Client: An exposed loop methionine stands out at this site on cytosolic 5'-nucleotidase, deoxy type C. I have a 67-residue minibinder against it.

The target sequence: MERVIIDMDEVIADPMGAMITWYEKEYGLTVDLTKMKGSWVPGFPEQHQPLIRARLFEPGFFRDLPVMKDSVDVLKEMNKRYEIFIVSAATEFPNSLKDKLDWLMEHFPFFTWKQLVLCGEKRMVFGDHMIDDHVRHLQHFNGRKHLFTAAHNMDISGYDRINSWQDAAAIFLK

The starting binder: SVEELLIALDPKHTPEERKFLMRMWLLVKNRQGEISPRDEAEVKLIMAREDGDEEAIRKYEEFLASQ

A model of the two together, with the target as the first chain:
């Protein structure tokens, strides 16, 4: 059974979307999409960027994130055919760890606790496929690399892309 | 809205900059669940015309005509 390594943030959970929605409601301001190359925080007004980053450290922020469209249904079927591990570089935000576990168990109840890996570095992770939104994680991976389309990587070339969980289904559930 | 996106597109933008902005806008609006199939097709048609993608142009024109 092939092993598929799957990122959490910007792949199955939508922290950017949650932050944009909250920000627009709280301040009535819009974000600048042209400034999101490499990282989405710079898309927020400069005076508020410290606040946006501080929210990433808040207990509960990761607990209530939106789920990426179609991810639950596609991953439920993939879990029958593949050895799946959800791997999140989460220790930068210590308060996120329990939130991410609880969030995953709520929305993806077909995964067990053994299928979640919370870490700081992904270079020791081995598998047959990796789906991740960050090149820094894909570039060292030993297997097939799939760049999941996100705001910060929109202009990156040189990687096979997955633009949606429907695209993932076409690749993995043939 | 699509109108707000079109107003934000500066005539001085390069084709690459406009394509990047439109792709980013589509991503964000889809994430927020705030885009209709009609609006999505309208933006994709603009992108297809700038790319000269005749197959995509035909696809989105047919979809919009059926609305």
């Amino acid at each position: 059974m092939e092993r598929v390594i799957i990122d959490m943030d910007e792949v199955i959970a939508d922290p950017m979307g949650a932050m944009i929605t909250w920000y627009e409601k709280e301040y009535g301001l819009t974000v600048d999409l042209t400034k999101m190359k490499g990282s989405w925080v710079p898309g927020f007004p400069e005076q508020h960027q410290p606040l946006i980053r501080a929210r990433l450290f808040e207990p509960g922020f990761f607990r209530d994130l939106p789920v990426m469209k179609d991810s639950v249904d596609v991953l439920k079927e993939m879990n029958k055919r593949y050895e799946i591990f959800i791997v999140s570089a989460a220790t930068e935000f210590p308060n996120s760890l329990k939130d991410k576990l609880d969030w995953l168990m709520e929305h993806f109840p077909f995964f067990t606790w053994k299928q979640l890996v919370l870490c700081g570095e992904k270079r020791m992770v081995f598998g047959d496929h990796m789906i991740d939104d960050h090149v820094r994680h894909l570039q060292h991976f030993n297997g097939r690399k799939h760049l999941f389309t996100a705001a910060h990587n929109m202009d990156i070339s040189g990687y096979d892309r997955i633009n949606s969980w429907q695209d993932a289904a076409a690749i993995f559930l043939k | 809205s699509v109108e707000e996106l079109l107003i934000a597109l500066d005539p001085k933008h390069t084709p690459e900059e406009r394509k990047f902005l439109m792709r980013m806008w589509l991503l964000v609006k889809n994430r927020q669940g705030e885009i209709s199939p009609r609006d999505e097709a309208e933006v994709k048609l603009i992108m297809a015309r700038e790319d000269g993608d005749e197959e995509a142009i035909r696809k989105y024109e047919e979809f919009l005509a059926s609305q």

How do they meet?

Consultant: All structures and binding effects here are inferred by computation, not measured. That methionine, target Met154, touches Phe20, Arg23, Met24 and Leu27 on the binder's second helix. Further along, binder Arg31 forms salt bridges with target Glu10 and Asp14. This design is our initial reference.

Client: What happens with L27K and R31K, both on that helix?

Consultant: The modelled interaction gets far weaker, so the reference stays. Binder Leu27 normally rests against target Ala150, Ala151 and Met154, where lysine would put a charge on a nonpolar patch. Lys31 keeps its charge but lacks arginine's broad hydrogen-bonding group. Either could be responsible, and the variant has no reliable placement to inspect.

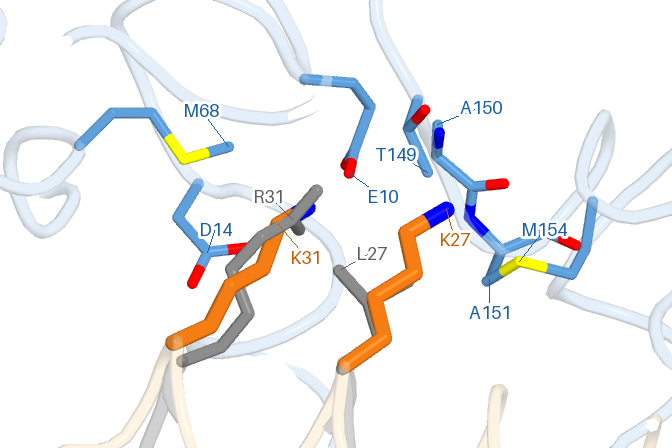
L27K and R31K laid onto the earlier pose, with old side chains gray, new ones orange, and target residues including Glu10, Asp14 and Met154 blue. The close-ups each come from a single predicted structure, whose polar contacts are dashed; the discussion ignores those that don't recur across predictions.

Client: And F20Y with L21I, earlier in the helix?

Consultant: This pair strengthens the modelled interaction and becomes the reference. Binder Tyr20 keeps phenylalanine's contacts with target Lys37 and Met154 but loses Thr34 and Asp155, while position 21 moves from target Leu33 to Thr34. These contacts don't readily explain the gain.

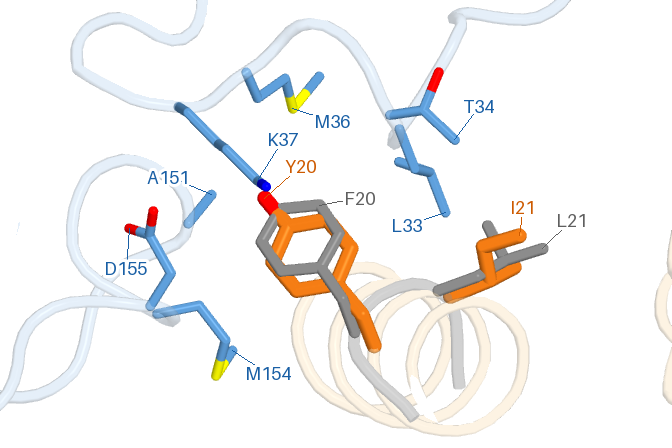
F20Y and L21I beside target Leu33, Thr34, Lys37 and Met154.

Client: What about Y20R with M24V?

Consultant: The modelled interaction gets stronger, and both are carried forward. Binder Arg20 adds hydrogen bonds to the target backbone at Thr34 and Met36, despite the like charge of nearby Lys37. The smaller Val24 gives up target Met36 but still meets Leu33, Ala151 and Met154. Either the polar reach or the compact fit may help.

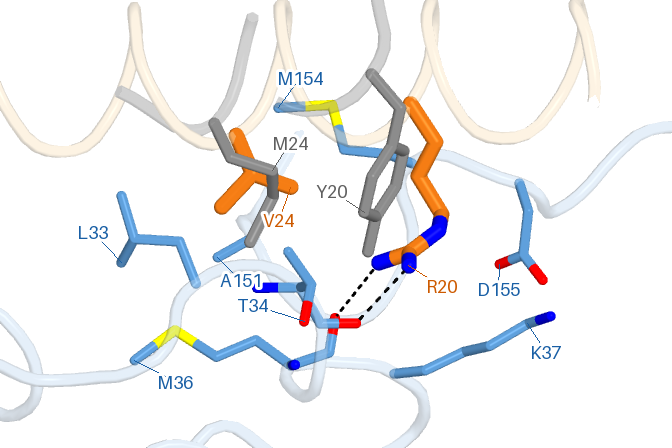
Y20R and M24V with target Thr34, Met36, Lys37 and Met154.

Client: How does I21N with V24W fare?

Consultant: It makes the modelled interaction much weaker and is dropped, with no dependable pose. In the reference, binder Ile21 touches target Thr34, and Val24 sits among Leu33, Ala151 and Met154. Tryptophan is probably too bulky there, though asparagine, polar and a poor helix former, may contribute.

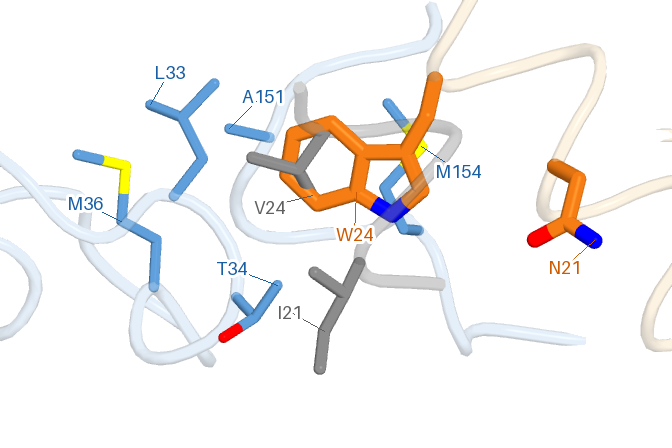
I21N and V24W near target Leu33, Thr34, Ala151 and Met154.

Client: What does A8R do, on the binder's first helix?

Consultant: It gives a stronger modelled interaction and a new reference. Ala8 has no consistent partner, whereas Arg8 forms a salt bridge with target Glu24, hydrogen-bonds to the Val31 backbone and lies against Leu33. Binder Glu4 and Ile7 also reach target Leu29. The long, positive side chain seems to bring the first helix into the interface, although binder Arg20 loses some contact.

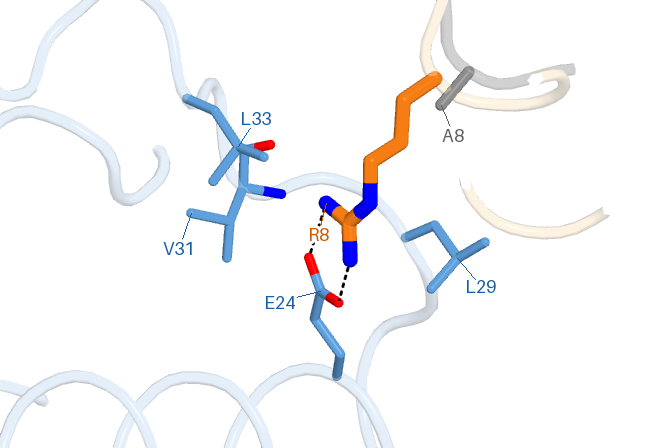
A8R, with the old binder laid onto the new pose, beside target Glu24, Leu29, Val31 and Leu33.

Client: And R23H with L27F, on the second helix?

Consultant: The modelled interaction weakens sharply, and neither is kept. Binder Arg23 and Leu27 both lean on target Met154 in the reference, but the variant finds no convincing placement. Rigid rings may fit poorly against that loop, though their effects can't be separated.

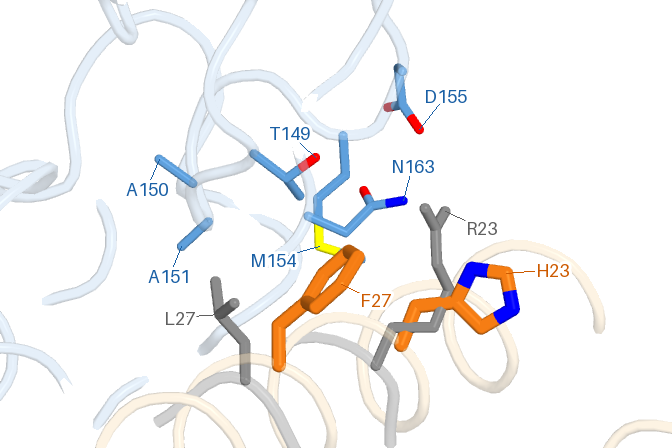
R23H and L27F near target Ala150, Ala151 and Met154.

Client: What comes of R23T with R31A?

Consultant: A far weaker modelled interaction, so the reference holds. Binder Thr23 still touches target Met154. Ala31 keeps its contact with target Met68 and its backbone hydrogen bond with Lys69, but loses the salt bridges to Glu10 and Asp14 and hydrogen bonds to the Glu10 and Thr149 backbones. Losing that network is the likelier cause.

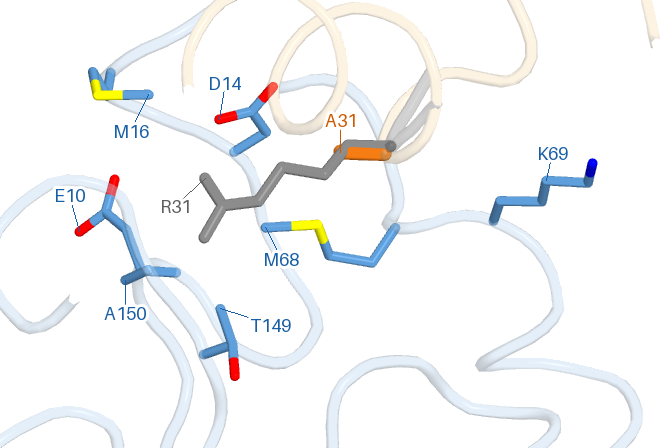
R31A among target Glu10, Asp14, Met68, Lys69 and Thr149.

Client: Suppose L6K, I7K, I21V and V28I come together, across both helices?

Consultant: The modelled interaction grows stronger, making this variant the reference. Binder position 6 stays out of steady contact, and Lys7 touches target Leu29 as isoleucine does. Val21 keeps target Leu33 but releases Thr34. Ile28 settles against target Met16, where valine only grazes Met16 and Ile20. Its extra carbon may improve the fit, but no substitution is isolated.

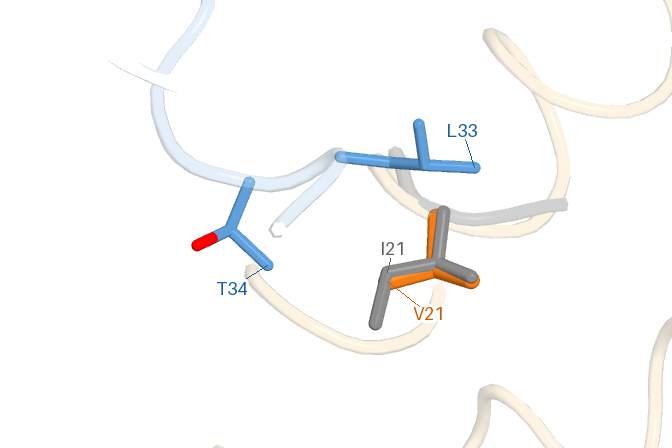
I21V beside target Leu33 and Thr34.

Client: What about Q32R, at the end of the second helix?

Consultant: The modelled interaction is essentially unchanged, so Gln32 stays. In this reference it hydrogen-bonds to target Asp14, while arginine bonds to Thr21 and the Gly17 backbone instead. That looks like an even trade of polar contacts.

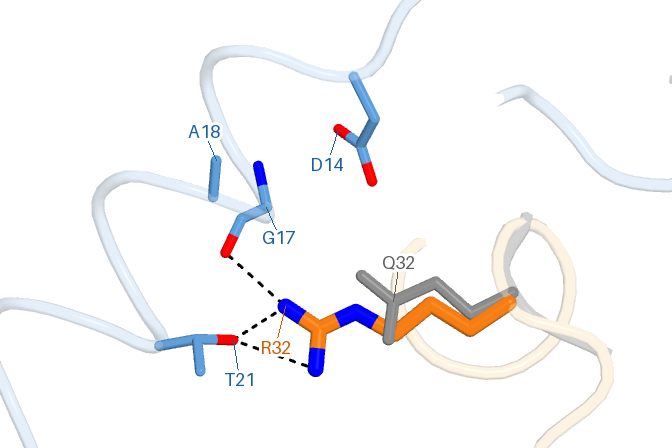
Q32R with target Asp14, Gly17 and Thr21.

Client: And V24E with L27F?

Consultant: Together they leave the modelled interaction far weaker and are discarded. Binder Glu24 only skims target Thr34 and Met154, losing valine's fit against Leu33 and Ala151. Phe27 adds target Met16 and Thr149, but the binder shifts and its Arg8 loses the salt bridge to target Glu24. A charge on the nonpolar patch, a larger ring, or both may displace it.

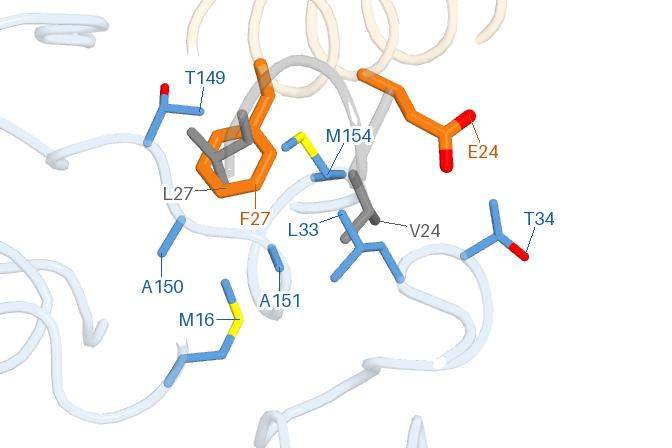
V24E and L27F near target Met16, Leu33, Ala151 and Met154.

Client: What does R8A do on its own?

Consultant: The modelled interaction gets weaker, so Arg8 remains. Alanine cannot form the salt bridge with target Glu24 and only brushes Leu33, and binder Lys7 leaves target Leu29. This reversal supports arginine's predicted benefit here.

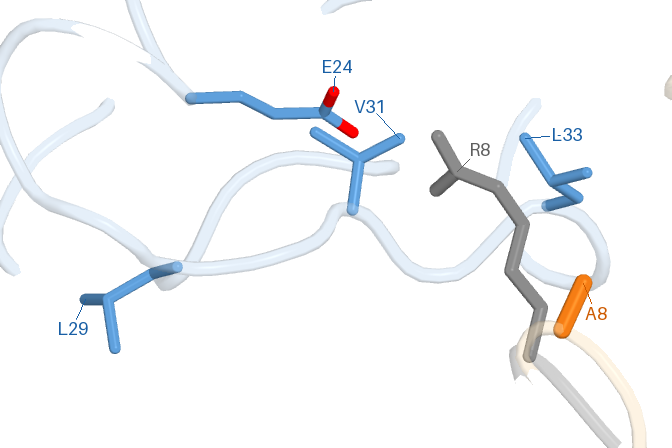
R8A beside target Glu24, Leu29 and Leu33.

Client: How about R20I, R23S, N30L and Q32R, all on the second helix?

Consultant: The modelled interaction holds about level, and the reference stands. Binder Ile20 loses the salt bridge that Arg20 now makes with target Asp155. Ser23 still meets target Met154, position 30 stays at the fringe of target Lys69, and Arg32 again reaches target Gly17 and Thr21. These positions seem tolerant, though gains could mask losses.

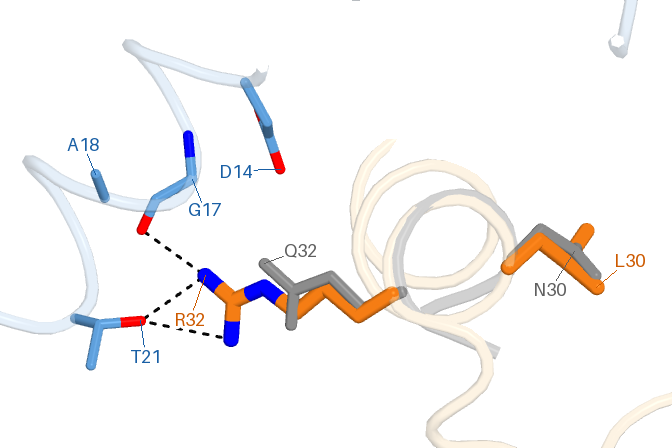
Q32R and N30L with target Asp14, Gly17 and Thr21.

Client: And H13F, in the loop between those helices, with R23S?

Consultant: There is no appreciable change in the modelled interaction, and neither is adopted. Binder Phe13 rests on target Thr34, which histidine hardly reaches, and Ser23 preserves contact with target Met154. Position 23 apparently doesn't need arginine's length or charge.

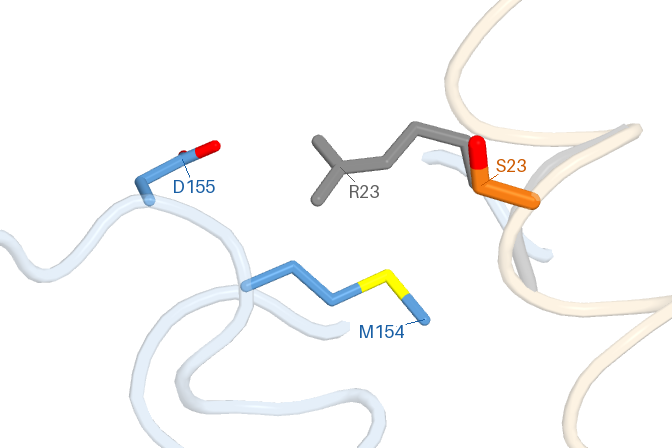
R23S beside target Met154 and Asp155.

Client: What follows from R31V with G33P, in the loop just beyond it?

Consultant: The modelled interaction becomes much weaker, with no trustworthy pose, so the reference is retained. Valine cannot replace binder Arg31's salt bridges to target Glu10 and Asp14. Gly33 scarcely touches target Lys69, but proline could distort the binder's turn, so both remain suspects.

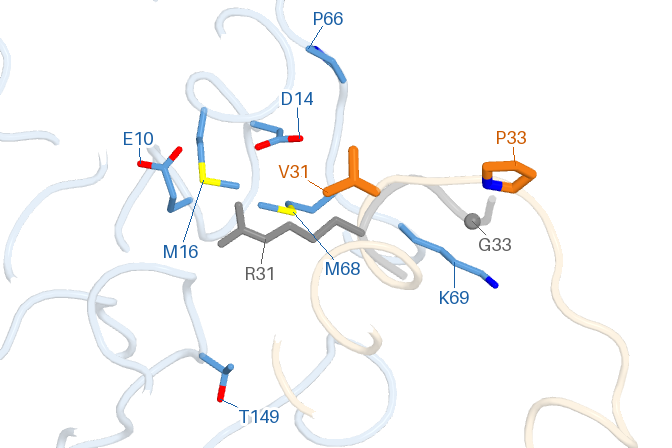
R31V and G33P near target Glu10, Asp14, Met68 and Lys69.

Client: What about R23S, V24M and Q32R, with E55A on the fourth helix?

Consultant: The modelled interaction comes out weaker, and none is kept. Binder Met24 adds target Met36, but Leu27 loses target Met154 and Ser23 barely reaches it. Arg32 trades target Asp14 for Thr21, and position 55 has no steady partner either way. Since R23S and Q32R appear tolerated elsewhere, methionine's bulk is a plausible cause, though E55A or the combination could matter.

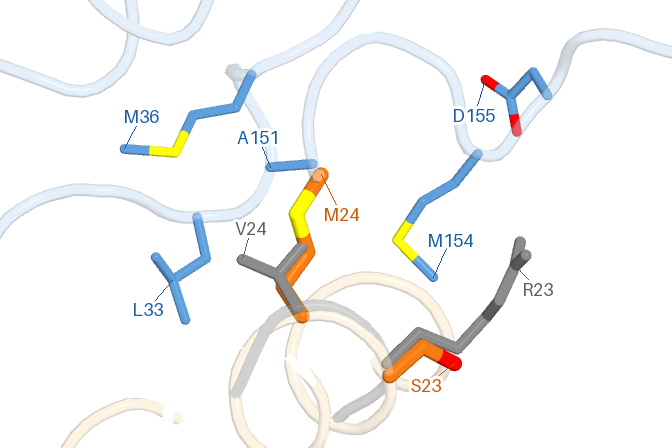
V24M and R23S with target Leu33, Met36, Ala151 and Met154.

Client: Which design is best overall?

Consultant: The reference carrying L6K, I7K, A8R, F20R, L21V, M24V and V28I, whose modelled interaction is far stronger than the starting design's.

Its sequence: SVEELKKRLDPKHTPEERKRVMRVWLLIKNRQGEISPRDEAEVKLIMAREDGDEEAIRKYEEFLASQ

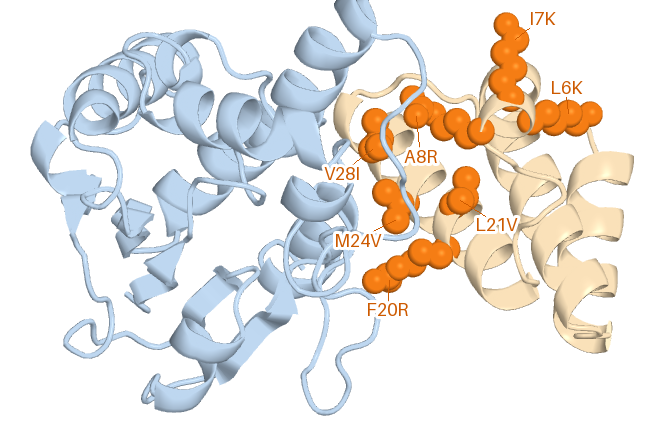
The final complex, with the target pale blue, the binder pale orange, and side chains that differ from the start as orange spheres.

Client: So what does this target want from a binder?

Consultant: The predictions favor a compact nonpolar center flanked by arginines. Binder Arg31 pairs with target Glu10 and Asp14, and Arg8 with target Glu24. Only Arg8's benefit is isolated, but every variant replacing Arg31 has a far weaker modelled interaction.

Between them, modest aliphatic side chains are favored: Val21 on target Leu33, Val24 and Leu27 around target Ala151 and Met154, and Ile28 on target Met16. Binder positions 20, 23 and 32 allow more variety. Judging from combined substitutions, the predictions argue against charges or large rings at 24 and 27, and against giving up either flanking arginine.